# Side-chain replacements in a minibinder against a Nocardioides ferredoxin

The target is a ferredoxin from Nocardioides, one of a family of small electron carriers. Its site combines a partly acidic helical surface with neighbouring loops containing histidines and a proline. The binder is a helical protein of 92 residues.

Target sequence: MDEHPLHQPEGRPMRFAIDLRQCQDHGHCAFTSSAFDLDGRGRLAVRKPGLQQFVSEPLPASLRDEIEEAVFACPAQAIDLLDDDA

Starting binder: SIFNLSRAERMRISGYAVAFLVKLYREDRRRAHRFRDRVWEIAEESTPEETIERNRRLALEFGAGEREAERVGVGLLVWMLASPRGQRIFLQ

The two are predicted to dock like this:
Amino acid sequence: MDEHPLHQPEGRPMRFAIDLRQCQDHGHCAFTSSAFDLDGRGRLAVRKPGLQQFVSEPLPASLRDEIEEAVFACPAQAIDLLDDDA
Amino acid sequence: SIFNLSRAERMRISGYAVAFLVKLYREDRRRAHRFRDRVWEIAEESTPEETIERNRRLALEFGAGEREAERVGVGLLVWMLASPRGQRIFLQ
Repeated sequence: MDEHPLHQPEGRPMRFAIDLRQCQDHGHCAFTSSAFDLDGRGRLAVRKPGLQQFVSEPLPASLRDEIEEAVFACPAQAIDLLDDDA
Repeated sequence: SIFNLSRAERMRISGYAVAFLVKLYREDRRRAHRFRDRVWEIAEESTPEETIERNRRLALEFGAGEREAERVGVGLLVWMLASPRGQRIFLQ
């Protein structure tokens, strides 16, 4: 992502971040949005040994509402929406 | 006890809270945020049992049925305990 925030195309992508140390793997985010995946044991699929934070690739603006819903309802409050024009 | 739940139990019980929060959010985002803010308002001076009862009554105020409110009351405490804020309030 270019770090020039005034240079965003229409339909500007967004990202989310997950604090993996705070996340309790309740898994409810994956039921509210396809942006979140679980592995075969019900843990966040993005987990890797030693990884403390996950930041998503840029995602289409059309996912914003369901990601905001996941941020709102996360039991651990481990998900943040990263808005490039905020 | 609520402080000694397995992972599966925490997921199931907090799920009652998540379902109600999502239902409110899909109906009216501002109202859903007001509900969540109210959930946190009293926590610093309340026991877990007082918090469950207040959360049950709050869920009723925001349109839950009686059985739903009972589950949401307990579910919200488990939901709160999953966050650093809830842990500071209830586990200190």

All structures and outcomes here are computed, and none has been tested experimentally. Each mutant is made from, and compared with, the current lead, which changes only where stated.

## 1. Arg10 to Asn

Replacing Arg10 with Asn, in binder helix 1, is predicted to help binding. The arginine only grazes the target's Gln24 and His26, and the asparagine has no lasting contact. The gain may be indirect: binder Met11 shifts from target His26 to Phe31, and binder Tyr25 gains a hydrogen bond to target Glu68. This mutant becomes the current lead.

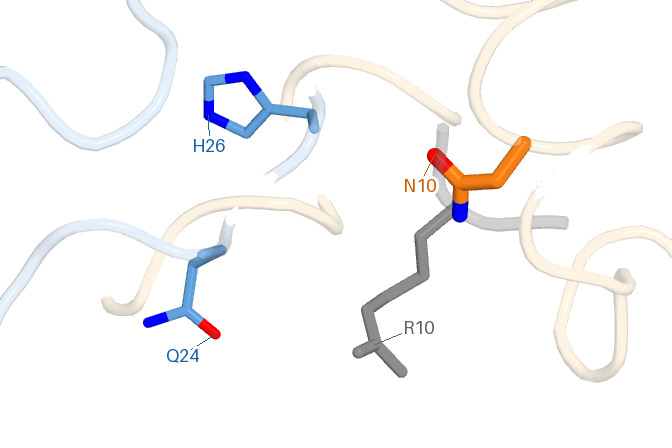
Arg10 to Asn near target Gln24 and His26, with the old side chain gray, the new one orange and target residues blue. The close-ups each come from a single predicted structure, whose polar contacts are dashed; the discussion ignores those that don't recur across predictions.

## 2. Val22 to Arg, Arg36 to Glu

With Val22 to Arg in helix 1 and Arg36 to Glu in helix 2, predicted binding suffers. Arg22 adds a salt bridge to target Glu69 and a hydrogen bond to target Thr32. Glu36 still touches target Phe72, but cannot donate arginine's hydrogen bond to its backbone. That loss may outweigh the gains, although the replacements are not tested separately.

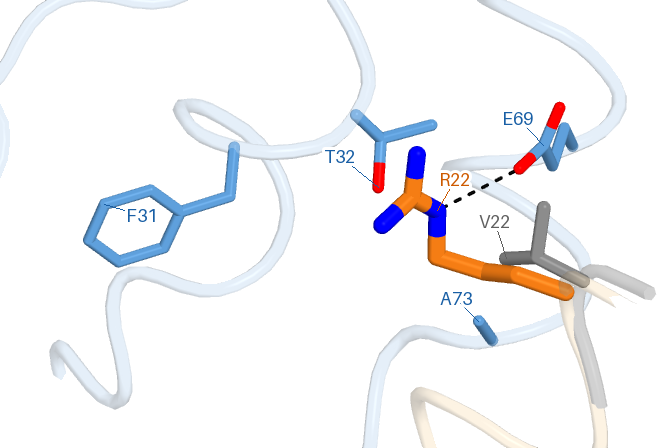
Val22 to Arg with target Phe31, Thr32, Glu69 and Ala73.

## 3. Arg26 to Ala

For Arg26 to Ala in helix 1, the prediction is much worse. The arginine lies against target Glu69 and forms a salt bridge with it. Alanine has neither the reach nor the charge, and no reliable complex emerges, suggesting that this pair anchors the binder.

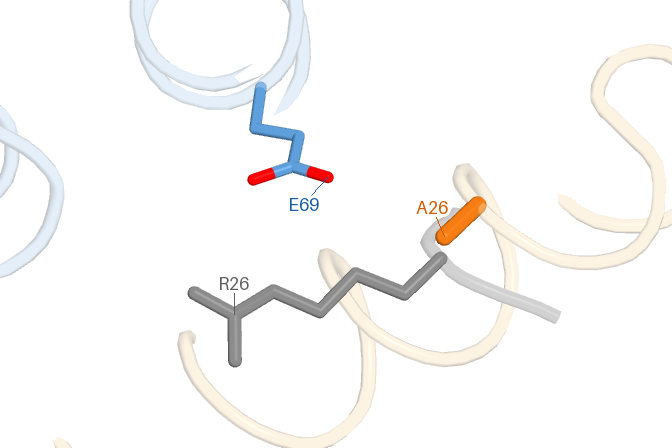
Arg26 to Ala beside target Glu69.

## 4. Arg29 to Asn, Trp79 to Tyr

Replacing Arg29 with Asn in helix 2 and Trp79 with Tyr in helix 4 seems to hurt modelled binding severely. The binder's placement becomes uncertain. Asparagine cannot keep the salt bridge to target Glu68. Tyrosine may not reproduce the larger indole, which covers target Ala73, Cys74 and Pro75 while hydrogen-bonding to the Ala73 backbone. Either could be responsible.

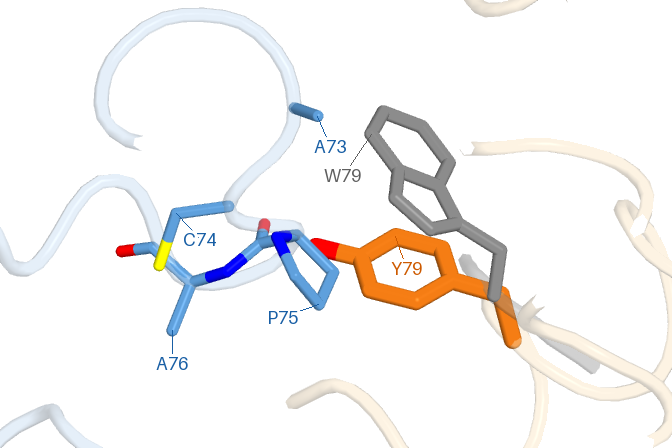
Trp79 to Tyr, laid onto the earlier pose, with target Ala73 through Ala76.

## 5. Met11 to Ile, Ser14 to Asp, Arg29 to Asn, Gln87 to Glu

When Met11 becomes Ile, Ser14 Asp, Arg29 Asn and Gln87 Glu, predicted binding suffers heavily. No credible arrangement is found. In the current lead, Met11 and Ser14 of helix 1 hydrogen-bond to target His28, whereas Gln87 of helix 4 is peripheral. Removing the Arg29 salt bridge while adding two acids plausibly suits this acidic target poorly.

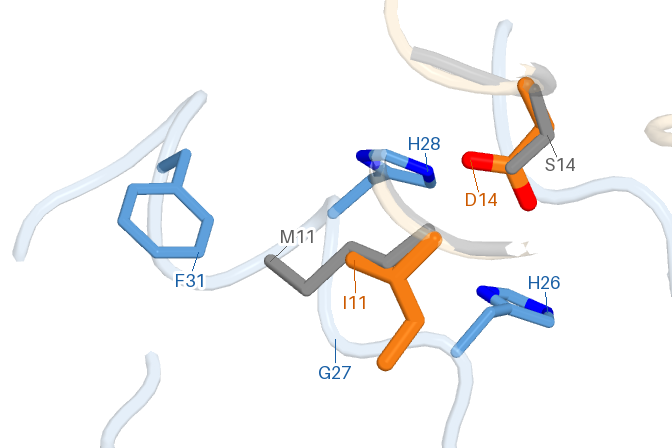
Met11 to Ile and Ser14 to Asp, laid onto the earlier pose, with target His26, His28 and Phe31.

## 6. Ala32 to Asn

For Ala32 to Asn in helix 2, the computed result is far worse. The alanine's methyl group rests against target Phe72. A larger, polar amide probably fits badly beside that ring, and the binder no longer docks convincingly.

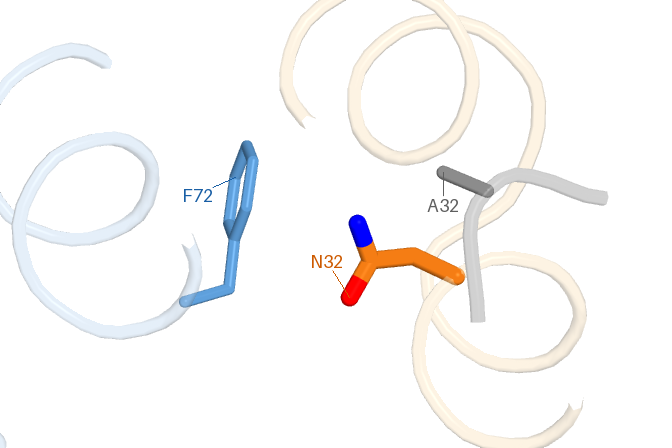
Ala32 to Asn beside target Phe72.

## 7. Gly15 to Ala, Arg26 to Asn, Arg36 to Gln, Ala82 to Gln

Together, Gly15 to Ala, Arg26 to Asn, Arg36 to Gln and Ala82 to Gln are predicted to hurt binding. In helix 1, position 15 loses its backbone hydrogen bond to target His28, and Asn26 holds target Glu69 by a hydrogen bond instead of a salt bridge. Gln36 preserves the contacts with target Phe72, and Gln82 in helix 4 gains a hydrogen bond to His28. These apparently do not compensate.

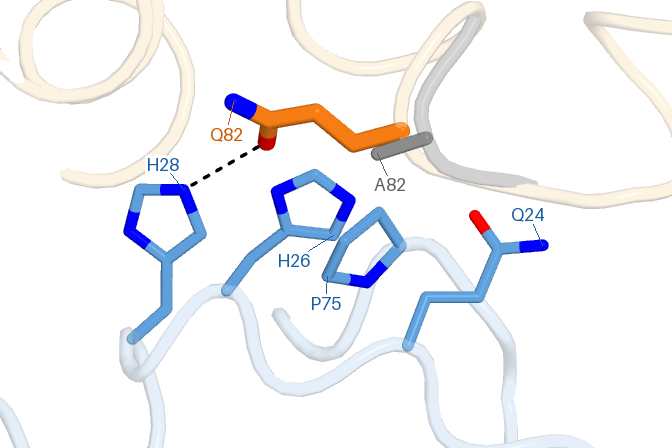
Ala82 to Gln with target Gln24, His26, His28 and Pro75.

## 8. Met11 to Thr

With Met11 to Thr in helix 1, predicted binding is essentially unaffected. Methionine touches target Phe31 and bonds to His28 through its backbone, whereas threonine touches and hydrogen-bonds to target His26. The exchange appears roughly even, and Met11 is kept.

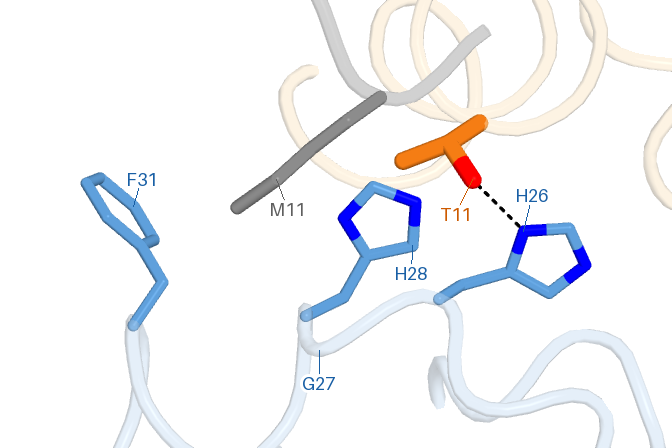
Met11 to Thr with target His26, His28 and Phe31.

## 9. Val18 to Ile, Arg26 to Glu

For Val18 to Ile with Arg26 to Glu, both in helix 1, the prediction is much worse. No dependable complex forms. Isoleucine adds bulk where valine meets target His28, but the likelier cause is the acid now replacing the partner of target Glu69, since Arg26 to Ala alone is similarly damaging.

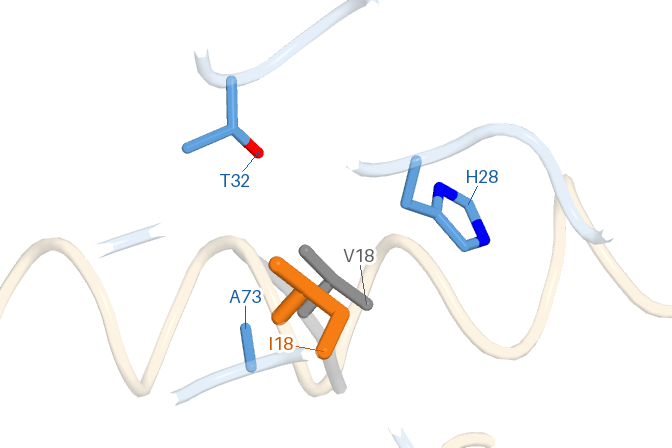
Val18 to Ile, laid onto the earlier pose, with target His28, Thr32 and Ala73.

## 10. Leu21 to Gln

Replacing Leu21 with Gln in helix 1 seems to hurt modelled binding. Leucine contacts both Phe72 and Ala73 of the target, and glutamine retains only Phe72. Its polar tip is probably a poorer match for this nonpolar patch.

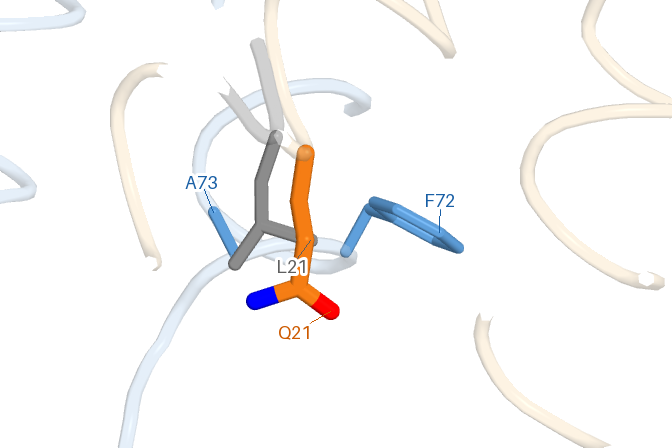
Leu21 to Gln with target Phe72 and Ala73.

## 11. Leu60 to Met, Arg71 to Glu, Met80 to Ala, Pro84 to Leu

With Leu60 to Met in helix 3, and Arg71 to Glu, Met80 to Ala and Pro84 to Leu in helix 4, predicted binding improves. The first three positions have no persistent target contact before or after. Position 84 leaves target Ala76 and only brushes Gln22. Elsewhere, binder Trp40 reaches target Gln77, and the backbone of binder Ala82 bonds to target Gln24. Removing proline may let helix 4 settle, but no replacement can be credited alone. All four enter the current lead.

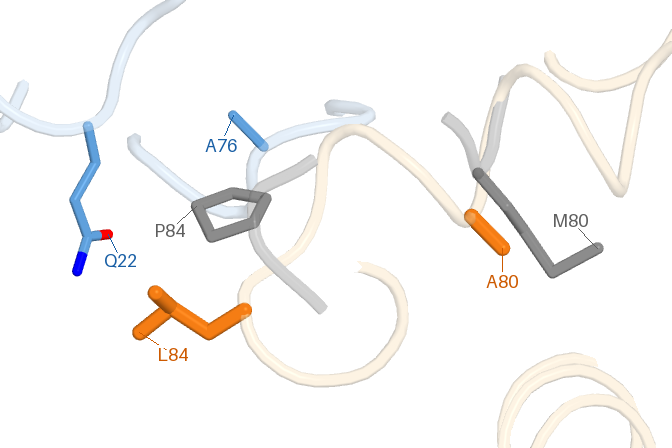
Pro84 to Leu and Met80 to Ala with target Gln22 and Ala76.

## 12. Arg36 to Trp, Trp79 to Tyr

For Arg36 to Trp with Trp79 to Tyr, the computed result is far worse. The binder finds no well-defined position. The original residues, in helices 2 and 4, hydrogen-bond to the target backbone at Phe72 and Ala73 respectively, and Arg36 also bonds to target Gln77. Differently shaped rings probably misplace these donors.

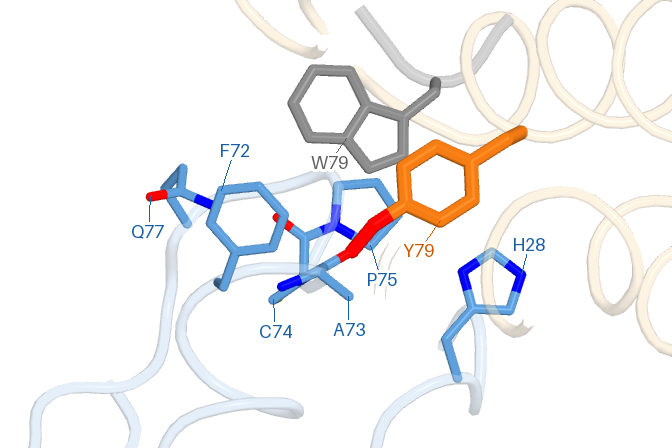
Trp79 to Tyr with target His28, Phe72, Ala73, Pro75 and Gln77.

## 13. Met11 to Tyr, Ser14 to Gly, Leu21 to His, Tyr25 to Gly

Replacing Met11 with Tyr, Ser14 with Gly, Leu21 with His and Tyr25 with Gly is predicted to hurt binding greatly. The docking becomes unreliable. Helix 1 loses the serine hydroxyl that bonds to target His28 and the tyrosine ring that spans target Glu68, Glu69 and Phe72. Two glycines may also destabilise the helix.

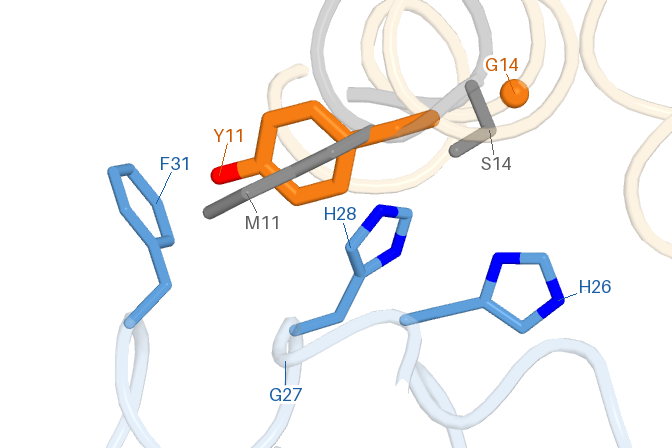
Met11 to Tyr and Ser14 to Gly with target His26, His28 and Phe31.

## 14. Leu21 to Phe

With Leu21 to Phe in helix 1, predicted binding suffers. The ring touches target Ala73 as well as Phe72, but binder Trp79 loses its packing against target Ala73 and Cys74, and binder Trp40 leaves target Gln77. The extra bulk may displace these neighbours, suggesting that size matters here alongside hydrophobicity.

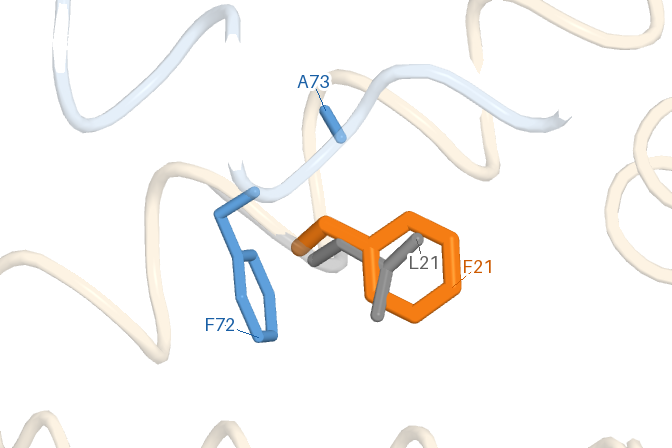
Leu21 to Phe with target Phe72 and Ala73.

## 15. Asn10 to Arg, Phe62 to Asn

For Asn10 to Arg in helix 1 with Phe62 to Asn in helix 3, the prediction is better. The restored arginine gives up a hydrogen bond that Asn10 by now makes to target His26, while position 62 stays off the interface. Binder Ser14 and the Gly15 backbone gain hydrogen bonds to target His26 and His28 respectively. Since the opposite change at position 10 was also favoured, the benefit may depend on context or on Asn62. This mutant becomes the current lead.

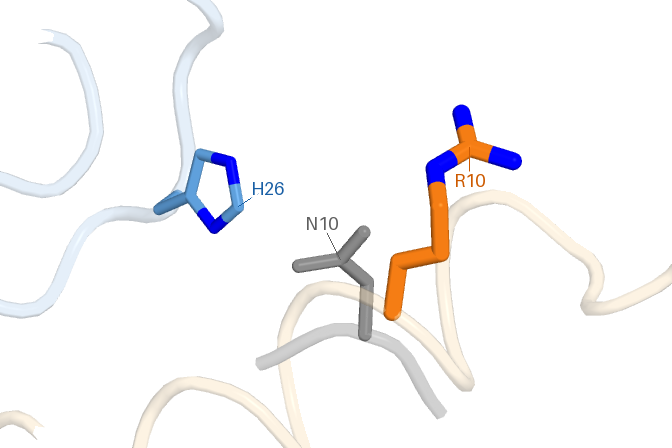
Asn10 to Arg beside target His26.

## 16. Arg10 to Tyr, Met11 to Leu, Arg26 to Tyr, Arg36 to Ala

Together, Arg10 to Tyr, Met11 to Leu, Arg26 to Tyr and Arg36 to Ala seem to hurt modelled binding severely. The binder docks differently. Tyr10 bonds to target His26, but Tyr26 abandons target Glu69 for Leu38, Asp39 and Gly40, and Ala36 leaves target Phe72 for Phe31. Losing both interface arginines probably releases the original orientation.

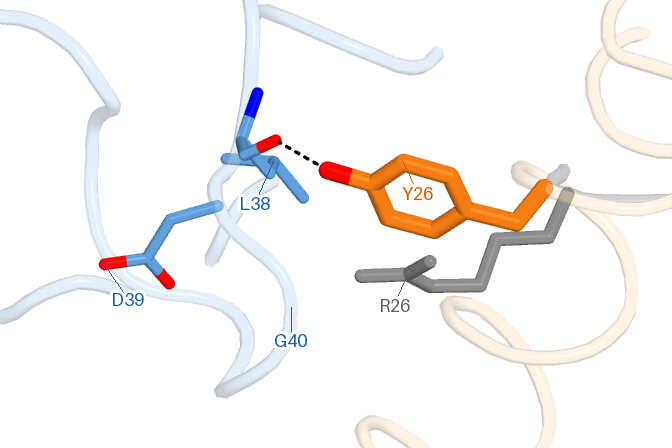
Arg26 to Tyr, with the old binder laid onto the new pose, near target Leu38, Asp39 and Gly40.

## 17. Gly15 to Glu, Arg36 to Glu, Ala82 to Glu, Ser83 to Gln

When Gly15, Arg36 and Ala82 become Glu and Ser83 becomes Gln, predicted binding suffers heavily. No trustworthy complex results. Gly15 lies by target His28, while Ala82 and Ser83 of helix 4 meet target Pro75. Larger residues probably crowd these close approaches, and glutamate cannot supply Arg36's hydrogen-bond donors.

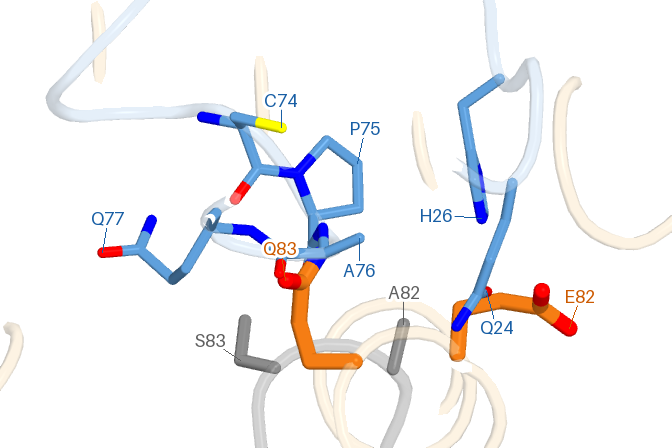
Ser83 to Gln and Ala82 to Glu, laid onto the earlier pose, with target Gln24, His26, Pro75 and Gln77.

## 18. Val18 to Arg, Arg29 to His, Arg36 to Asn, Gly86 to Arg

For Val18 to Arg, Arg29 to His, Arg36 to Asn and Gly86 to Arg, the computed result is much worse. The binding geometry is unresolved. Long cations replace a valine set against target His28 and Pro75 and a helix 4 glycine whose backbone bonds to target Gln22. Histidine, meanwhile, is unlikely to sustain Arg29's salt bridges to target Asp65 and Glu68. Their individual effects cannot be separated.

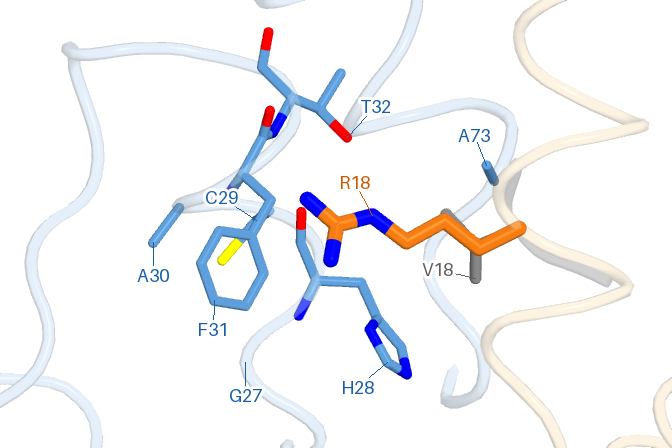
Val18 to Arg, laid onto the earlier pose, with target His28, Phe31, Thr32 and Ala73.

## What the target asks of a binder

The best design is mutant 15, with a confidently modelled interface and predicted binding far better than the start. It carries Met60, Asn62, Glu71, Ala80 and Leu84, with Arg10 restored.

Final binder: SIFNLSRAERMRISGYAVAFLVKLYREDRRRAHRFRDRVWEIAEESTPEETIERNRRLAMENGAGEREAEEVGVGLLVWALASLRGQRIFLQ

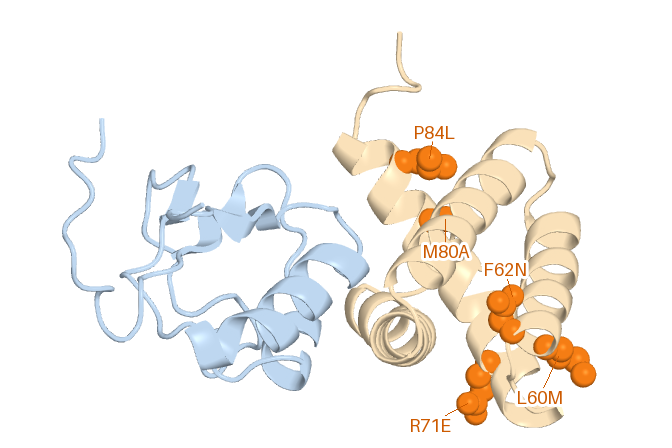
The final complex, target pale blue and binder pale orange, with side chains that differ from the start as orange spheres.

The predictions favour keeping the central contacts and varying the periphery. The target's acidic helix calls for cations: binder Arg26 against Glu69 and, on less direct evidence, Arg29 against Asp65 and Glu68. Target Phe72 favours closely fitted nonpolar partners, leucine at binder position 21 and alanine at 32, with Tyr25 alongside.

Binder Arg36 and Trp79 donate hydrogen bonds to the target backbone. Every mutant altering either fares worse in prediction, although neither is changed alone. Near target His26, His28 and Pro75, the favoured design keeps compact residues at binder positions 14, 15, 18, 82 and 83, while position 11 tolerates threonine.

The predictions argue against removing the charge at binder position 26, placing an amide at 21 or 32, and enlarging Leu21 to phenylalanine. Added acids facing the site also appear unfavourable, though they occur only in combinations.